Side-chain replacements in a minibinder against Protein S100

The binder covers a mostly helical surface of Protein S100, where nonpolar side chains lie among charged residues and adjoining loops. It is a 66-residue minibinder that meets this surface with its helices 2 and 4. All structures and binding effects described here come from computation, not experiment.

Target sequence: MSSQLQSVMESLIAVFHKYSSKEGDEHKLSNAEMKSLLQNELREFLAVSQDPMFVEKLMNDLDENRDGEVDFKEFVVLVATLTVACNEFFVGKTKR

Starting binder sequence: SREAREMIELYRYYERRSPRVAEKIAEFLRHAGISSIEDIERYARRRPRRMRLMIRILEILLREAQ

Modelled complex:
């Protein structure tokens, strides 16, 4: 039986590949794939955004190579940064 | 730098209006090794895109708190 942390890591990896495998480079997220991932998996955190260009701006900030795509390492940076911020701003992190 | 100025302005806005929120911002920054205005400037100079990412995430979460 895998530990809870291992299961979380496996799920994170699976989510990335679920979206990255749809088009282009199967190991990177395009703009469209990133938009789908954010809207489907992080909708509650991003639903309050009123900037329709938010995803494009986020992609630009993560895309160090400027190839228009986000690799797994860059995706992990996003998730880690968001997780740390959520931990500081939400007391009940397991529910909220 | 522009990124440093934006972060400093965001922090000072909440410092005046909601010290509890400003403390949460400071704690978030401490996880990146940022504990002072000088640290903000130094970090933004080395990693301007990472600083911008942190600002965007804070803006989303702070808007949710309103």
């Amino acid at each position: 039986m895998s530990s809870q942390l291992q299961s979380v890591m496996e799920s994170l990896i699976a989510v990335f590949h679920k979206y990255s495998s749809k088009e282009g480079d199967e190991h990177k997220l395009s703009n469209a794939e990133m938009k789908s991932l954010l809207q489907n998996e992080l909708r509650e955190f991003l639903a309050v955004s009123q900037d329709p260009m938010f995803v494009e701006k986020l992609m630009n900030d993560l895309d160090e190579n400027r190839d228009g795509e986000v690799d797994f390492k860059e995706f992990v940076v996003l998730v880690a940064t968001l997780t740390v911020a959520c931990n500081e701003f939400f007391v009940g992190k397991t529910k909220r | 730098s522009r990124e440093a100025r934006e972060m400093i302005e965001l922090y000072r806005y909440y410092e005046r209006r909601s010290p509890r929120v400003a403390e949460k911002i400071a704690e978030f920054l401490r996880h990146a090794g940022i504990s002072s205005i000088e640290d903000i400037e130094r970090y933004a100079r080395r990693r301007p895109r990472r600083m911008r990412l942190m600002i965007r995430i804070l803006e989303i979460l702070l808007r949710e708190a309103q």

Each mutant is built on, and compared with, the current lead, initially the starting design. Replacements are always in the binder.

Changing isoleucine 25 to arginine and glutamate 64 to aspartate appears highly detrimental to predicted binding. In the current lead, Ile25 grazes target Phe89 and Glu64 rests against target Phe90. The mutant cannot be placed reliably, so the cause is uncertain, though a charge at position 25 may disturb nonpolar packing.

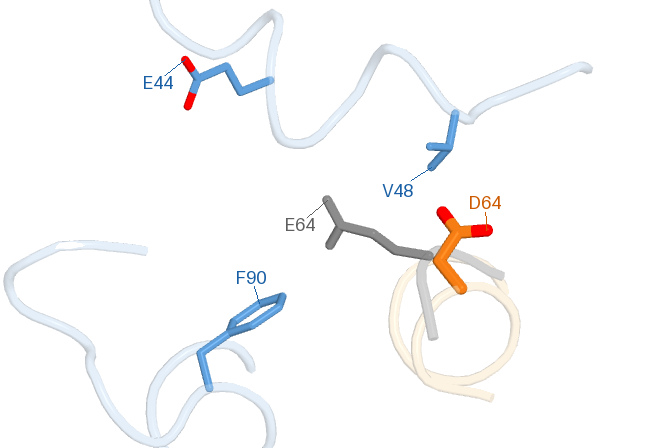
Glutamate 64 to aspartate, overlaid on the earlier pose, with the old side chain gray, the new one orange and target Glu44, Val48 and Phe90 blue. These views use one predicted model apiece and draw its polar contacts as dashes; the text goes by what most predictions agree on, which may be fewer bonds.

For phenylalanine 28 to threonine with leucine 53 to proline, predicted affinity falls sharply. Binder Phe28 covers target Thr81, Val84 and Ala85, while Leu53 sits against target Leu62, Leu78 and Thr81. No dependable complex emerges for the mutant. Threonine offers less nonpolar surface, and proline probably distorts helix 4.

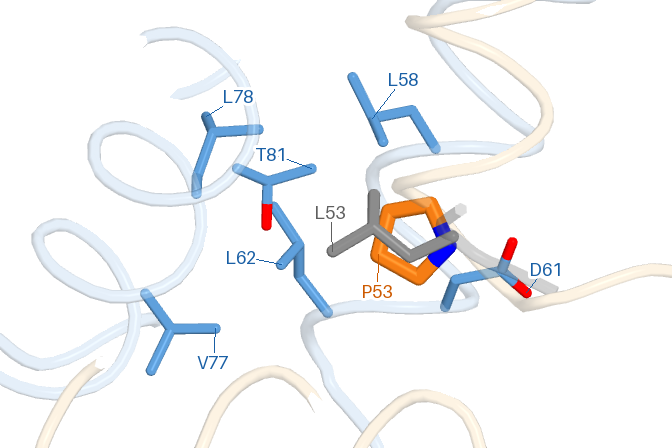
Leucine 53 to proline, beside target Leu62, Leu78 and Thr81.

Histidine 31 to arginine with leucine 53 to alanine is expected to leave the binder holding far less tightly. Binder His31 normally meets target Val84 and Glu88. The mutant's placement is uncertain, but alanine may be too short to fill the space Leu53 occupies. Either replacement could be responsible.

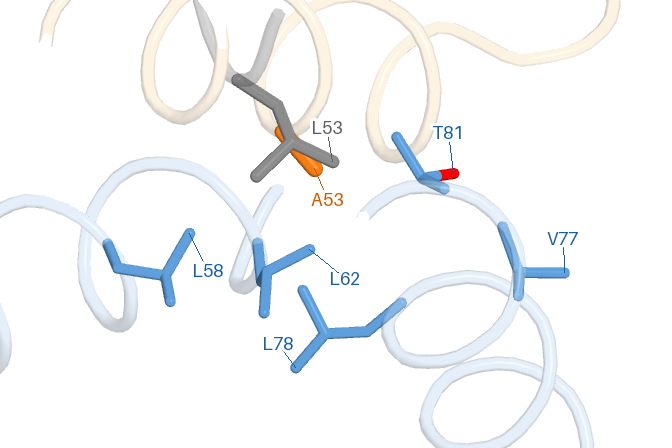
Leucine 53 to alanine, among target Leu62, Leu78 and Thr81.

The mutant with lysine 24 to histidine and arginine 49 to alanine is predicted to bind worse. Binder Lys24 lies against target Phe89, and Arg49 hydrogen-bonds to the backbone of target Asn60 while touching the like-charged target Arg66. Alanine's side chain cannot make that bond, a possible cost, although the new contacts are unresolved.

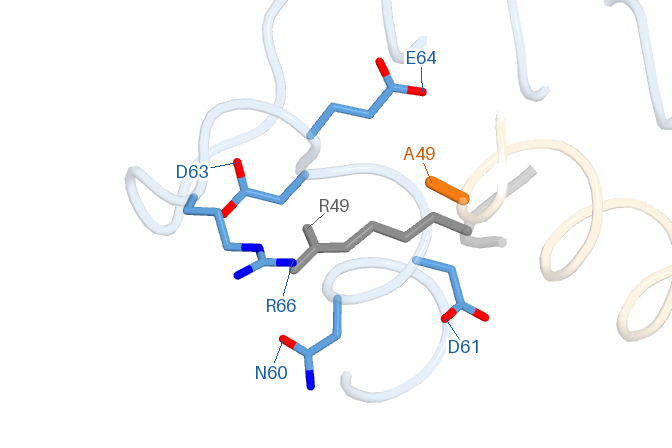
Arginine 49 to alanine, near target Asn60, Asp61 and Arg66.

Glutamate 27 to arginine with glutamate 64 to glutamine merits attention because it improves predicted binding. Position 27 still touches target Glu88, but now with an opposite charge. Binder Gln64 trades target Phe90 for Phe45, adding a hydrogen bond to its backbone. Both changes plausibly help, and this mutant becomes the current lead.

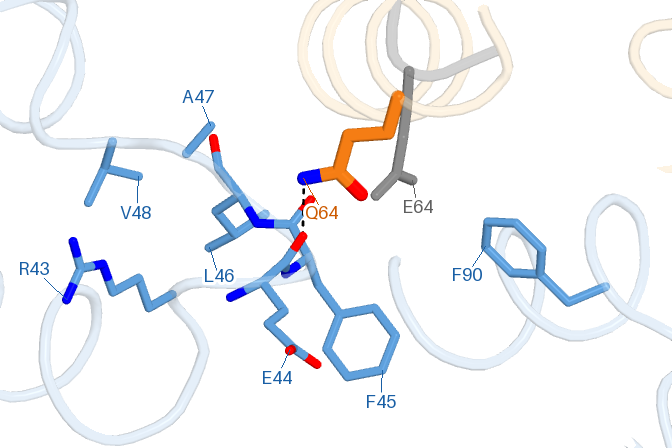
Glutamate 64 to glutamine, with target Phe45 and Phe90.

For arginine 27 to lysine with histidine 31 to lysine, the computed verdict is worse binding. Binder Lys27 stays against target Glu88. Position 31 keeps target Val84 but loses its packing and hydrogen bond with Glu88, and binder Gln64 stops resting on target Phe45. Positive charge alone seems a poor substitute for histidine's fit.

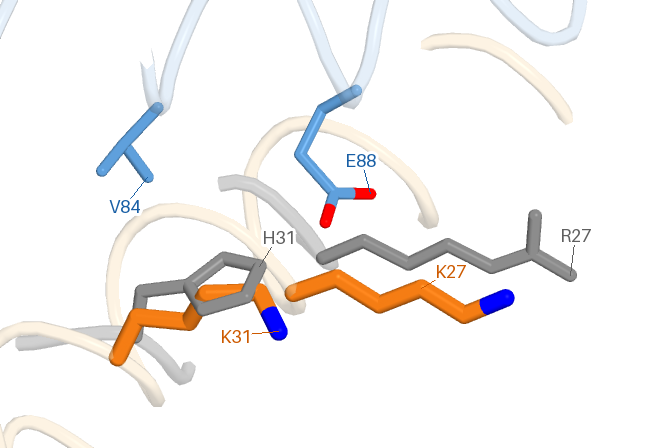
Arginine 27 to lysine and histidine 31 to lysine, beside target Val84 and Glu88.

Lysine 24 to methionine with isoleucine 57 to proline appears very damaging to modelled binding, and no trustworthy pose results. Methionine cannot reproduce the hydrogen bond from Lys24 to the backbone of target Phe89. Proline likely disrupts helix 4 just where Ile57 meets target Thr81 and Leu82.

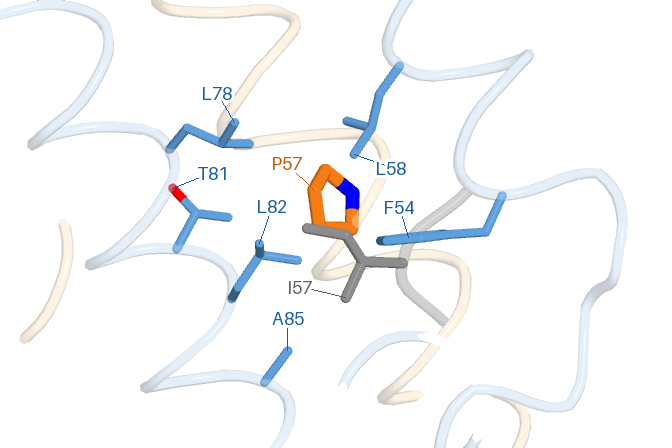
Isoleucine 57 to proline, near target Thr81 and Leu82.

With alanine 32 to phenylalanine and leucine 61 to lysine, predicted affinity improves. Binder Ala32 has no lasting contact, whereas Phe32 reaches target Thr81 and Val84. Binder Lys61 keeps target Cys86 and Phe89 but gives up Ala85 and Phe90. The added ring may supply useful packing, though the two effects cannot be separated. Both replacements enter the current lead.

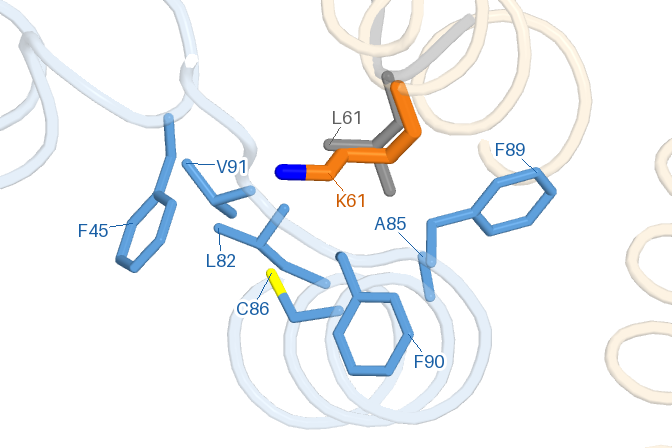
Leucine 61 to lysine, with target Ala85, Cys86, Phe89 and Phe90.

Phenylalanine 32 to tyrosine with lysine 61 to methionine is expected to leave binding about as tight. The more polar Tyr32 only brushes target Ala80, Thr81 and Val84, while Met61 adds target Phe45, Ala85 and Phe90. Elsewhere, binder Gln64 gains target Phe90 and Leu53 loses target Leu78. Gains and losses may cancel, and the current lead stays.

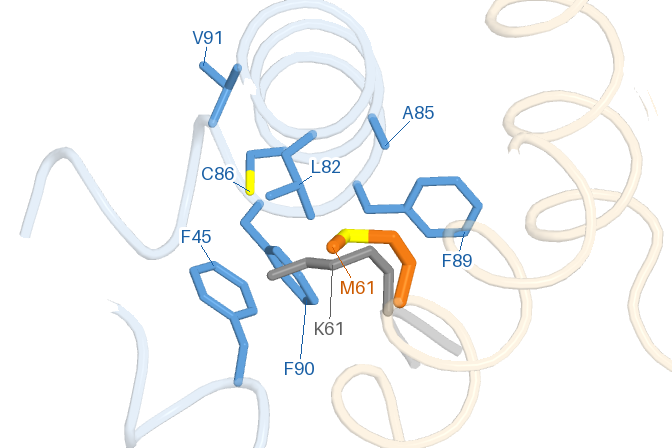
Lysine 61 to methionine, among target Phe45, Ala85, Phe89 and Phe90.

The mutant carrying arginine 56 to lysine and leucine 62 to alanine binds better in the predictions. Binder Lys56 preserves the salt bridge to target Asp61 and contact with Lys57, and adds target Phe54 and Leu58. Binder Ala62 largely withdraws from target Phe89, which binder Ala65 now touches. The smaller side chains may let helix 4 settle more comfortably, and both are carried forward.

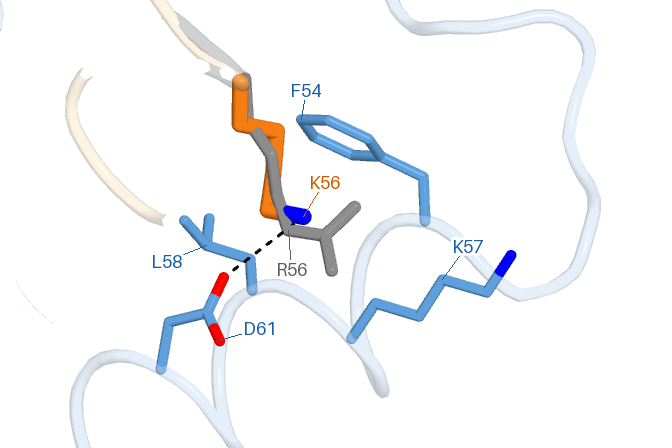
Arginine 56 to lysine, with target Phe54, Lys57, Leu58 and Asp61.

Lysine 24 to arginine with lysine 61 to phenylalanine is instructive because predicted binding hardly moves. Both lysines touch target Phe89, as do their successors, and Phe61 also reaches target Phe45, Leu82, Ala85, Cys86 and Phe90. The contacts do not explain why this brings no gain. Neither replacement is kept.

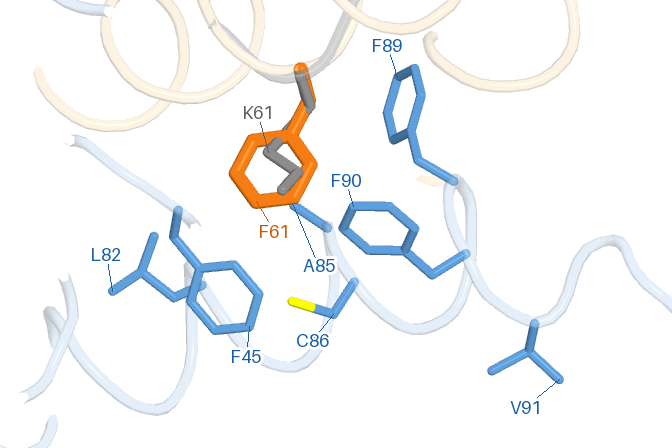
Lysine 61 to phenylalanine, among target Phe45, Leu82, Phe89 and Phe90.

For histidine 31 to valine with arginine 50 to phenylalanine, the computed call is far worse binding, without a credible pose. Valine cannot form the hydrogen bond from His31 to target Glu88. Binder Arg50 lies on target Val77 and makes a salt bridge to target Glu64, which phenylalanine cannot. Losing these polar links is a likely cause.

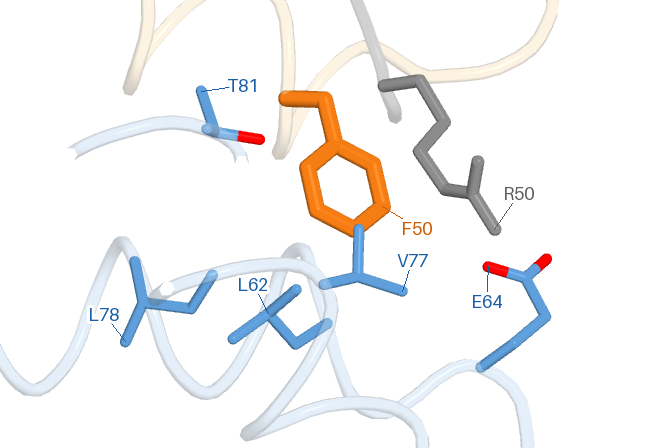
Arginine 50 to phenylalanine, near target Glu64 and Val77.

Isoleucine 60 to threonine with alanine 65 to glycine appears harmful to predicted binding. Binder Ile60 spans target Leu46 and Phe54, but Thr60 reaches only Leu46, and Gly65 loses alanine's contact with target Phe89. Thinner nonpolar packing and glycine's weak preference for helices could both contribute.

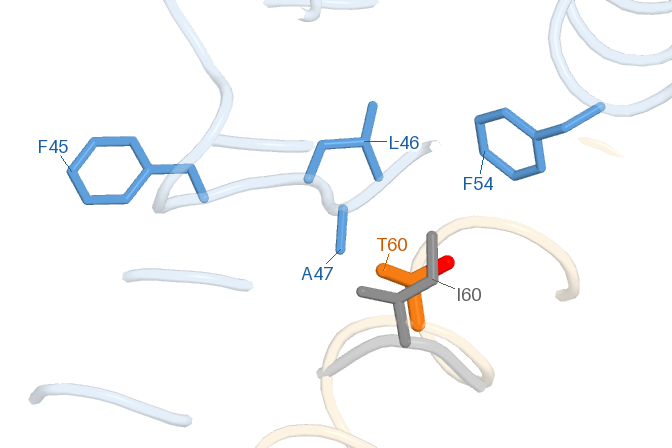
Isoleucine 60 to threonine, beside target Leu46 and Phe54.

With phenylalanine 28 to tryptophan and arginine 52 to lysine, modelled affinity drops steeply, and the binder's position becomes uncertain. Tryptophan may be too bulky for the site on target Thr81, Val84 and Ala85. Lysine keeps the charge of Arg52 but may not match the geometry of its salt bridge to target Asp61.

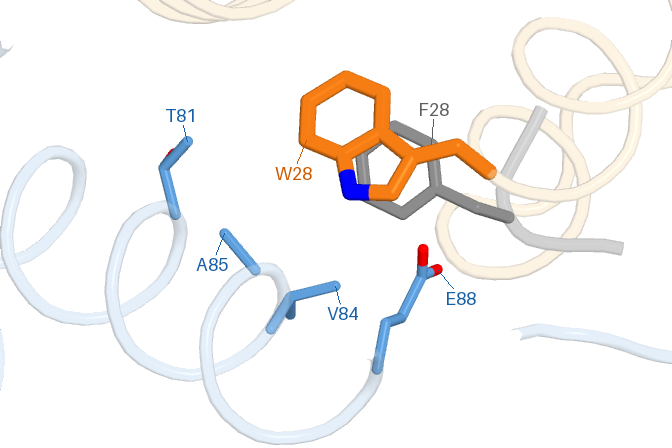
Phenylalanine 28 to tryptophan, with target Thr81, Val84 and Ala85.

Arginine 49 to tyrosine with lysine 56 to tryptophan is expected to leave binding much looser. Binder Arg49 touches target Asp61 and Arg66 and hydrogen-bonds to the backbone of target Asp63, whereas Tyr49 meets only target Glu64. Binder Trp56 retains only target Phe54, losing the Asp61 salt bridge. Aromatic rings seem ill-suited to this acidic stretch.

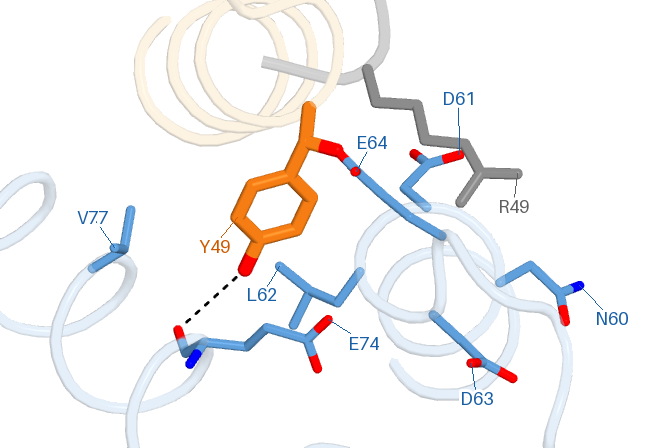
Arginine 49 to tyrosine, near target Asp61, Asp63 and Glu64.

The mutant with lysine 61 to leucine and glutamine 64 to alanine is predicted to bind about the same, so the current lead stands. Binder Leu61 adds target Ala85, Cys86 and Phe90 to the Phe89 contact. Binder Ala64 loses only glancing contacts with target Glu44, Phe45 and Ala47. Broader packing at position 61 again comes with no net benefit.

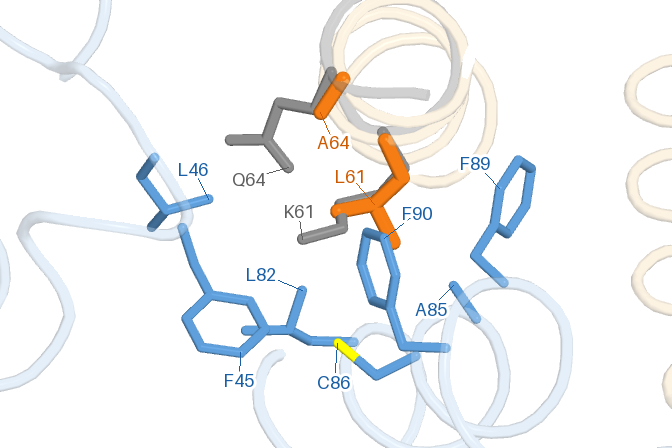
Lysine 61 to leucine and glutamine 64 to alanine, with target Phe45, Cys86, Phe89 and Phe90.

The best design overall combines glutamate 27 to arginine, alanine 32 to phenylalanine, arginine 56 to lysine, leucine 61 to lysine, leucine 62 to alanine and glutamate 64 to glutamine. It is predicted to bind far better than the start, with a confidently modelled interface.

Final binder sequence: SREAREMIELYRYYERRSPRVAEKIARFLRHFGISSIEDIERYARRRPRRMRLMIKILEIKARQAQ

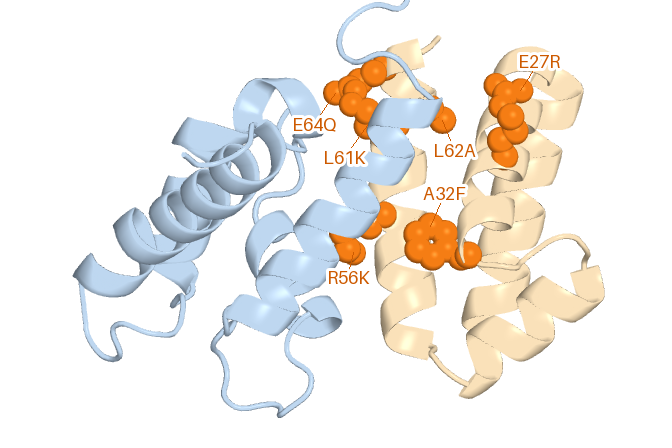
The whole final complex, with the target pale blue, the binder pale orange and side chains that differ from the start as orange spheres.

The predictions favor a nonpolar center of well-fitted side chains: binder Phe28 and Phe32 around target Val84, Leu53 and Ile57 around target Leu78, Thr81 and Leu82, and Ile60 on target Leu46 and Phe54. They also favor partners for the target's acidic residues: binder Arg27 and His31 for Glu88, binder Arg50 for Glu64, and binder Arg49, Arg52 and Lys56 around Asp61. Binder position 61 is permissive, with lysine, leucine, methionine and phenylalanine all appearing in comparable designs.

Because replacements come in pairs, individual preferences remain inferences. On that basis, the predictions argue against proline in helix 4, a negative charge facing target Glu88, smaller side chains in the nonpolar center, tryptophan at position 28, loss of His31, and aromatic rings in place of the basic residues at binder positions 49, 50 and 56.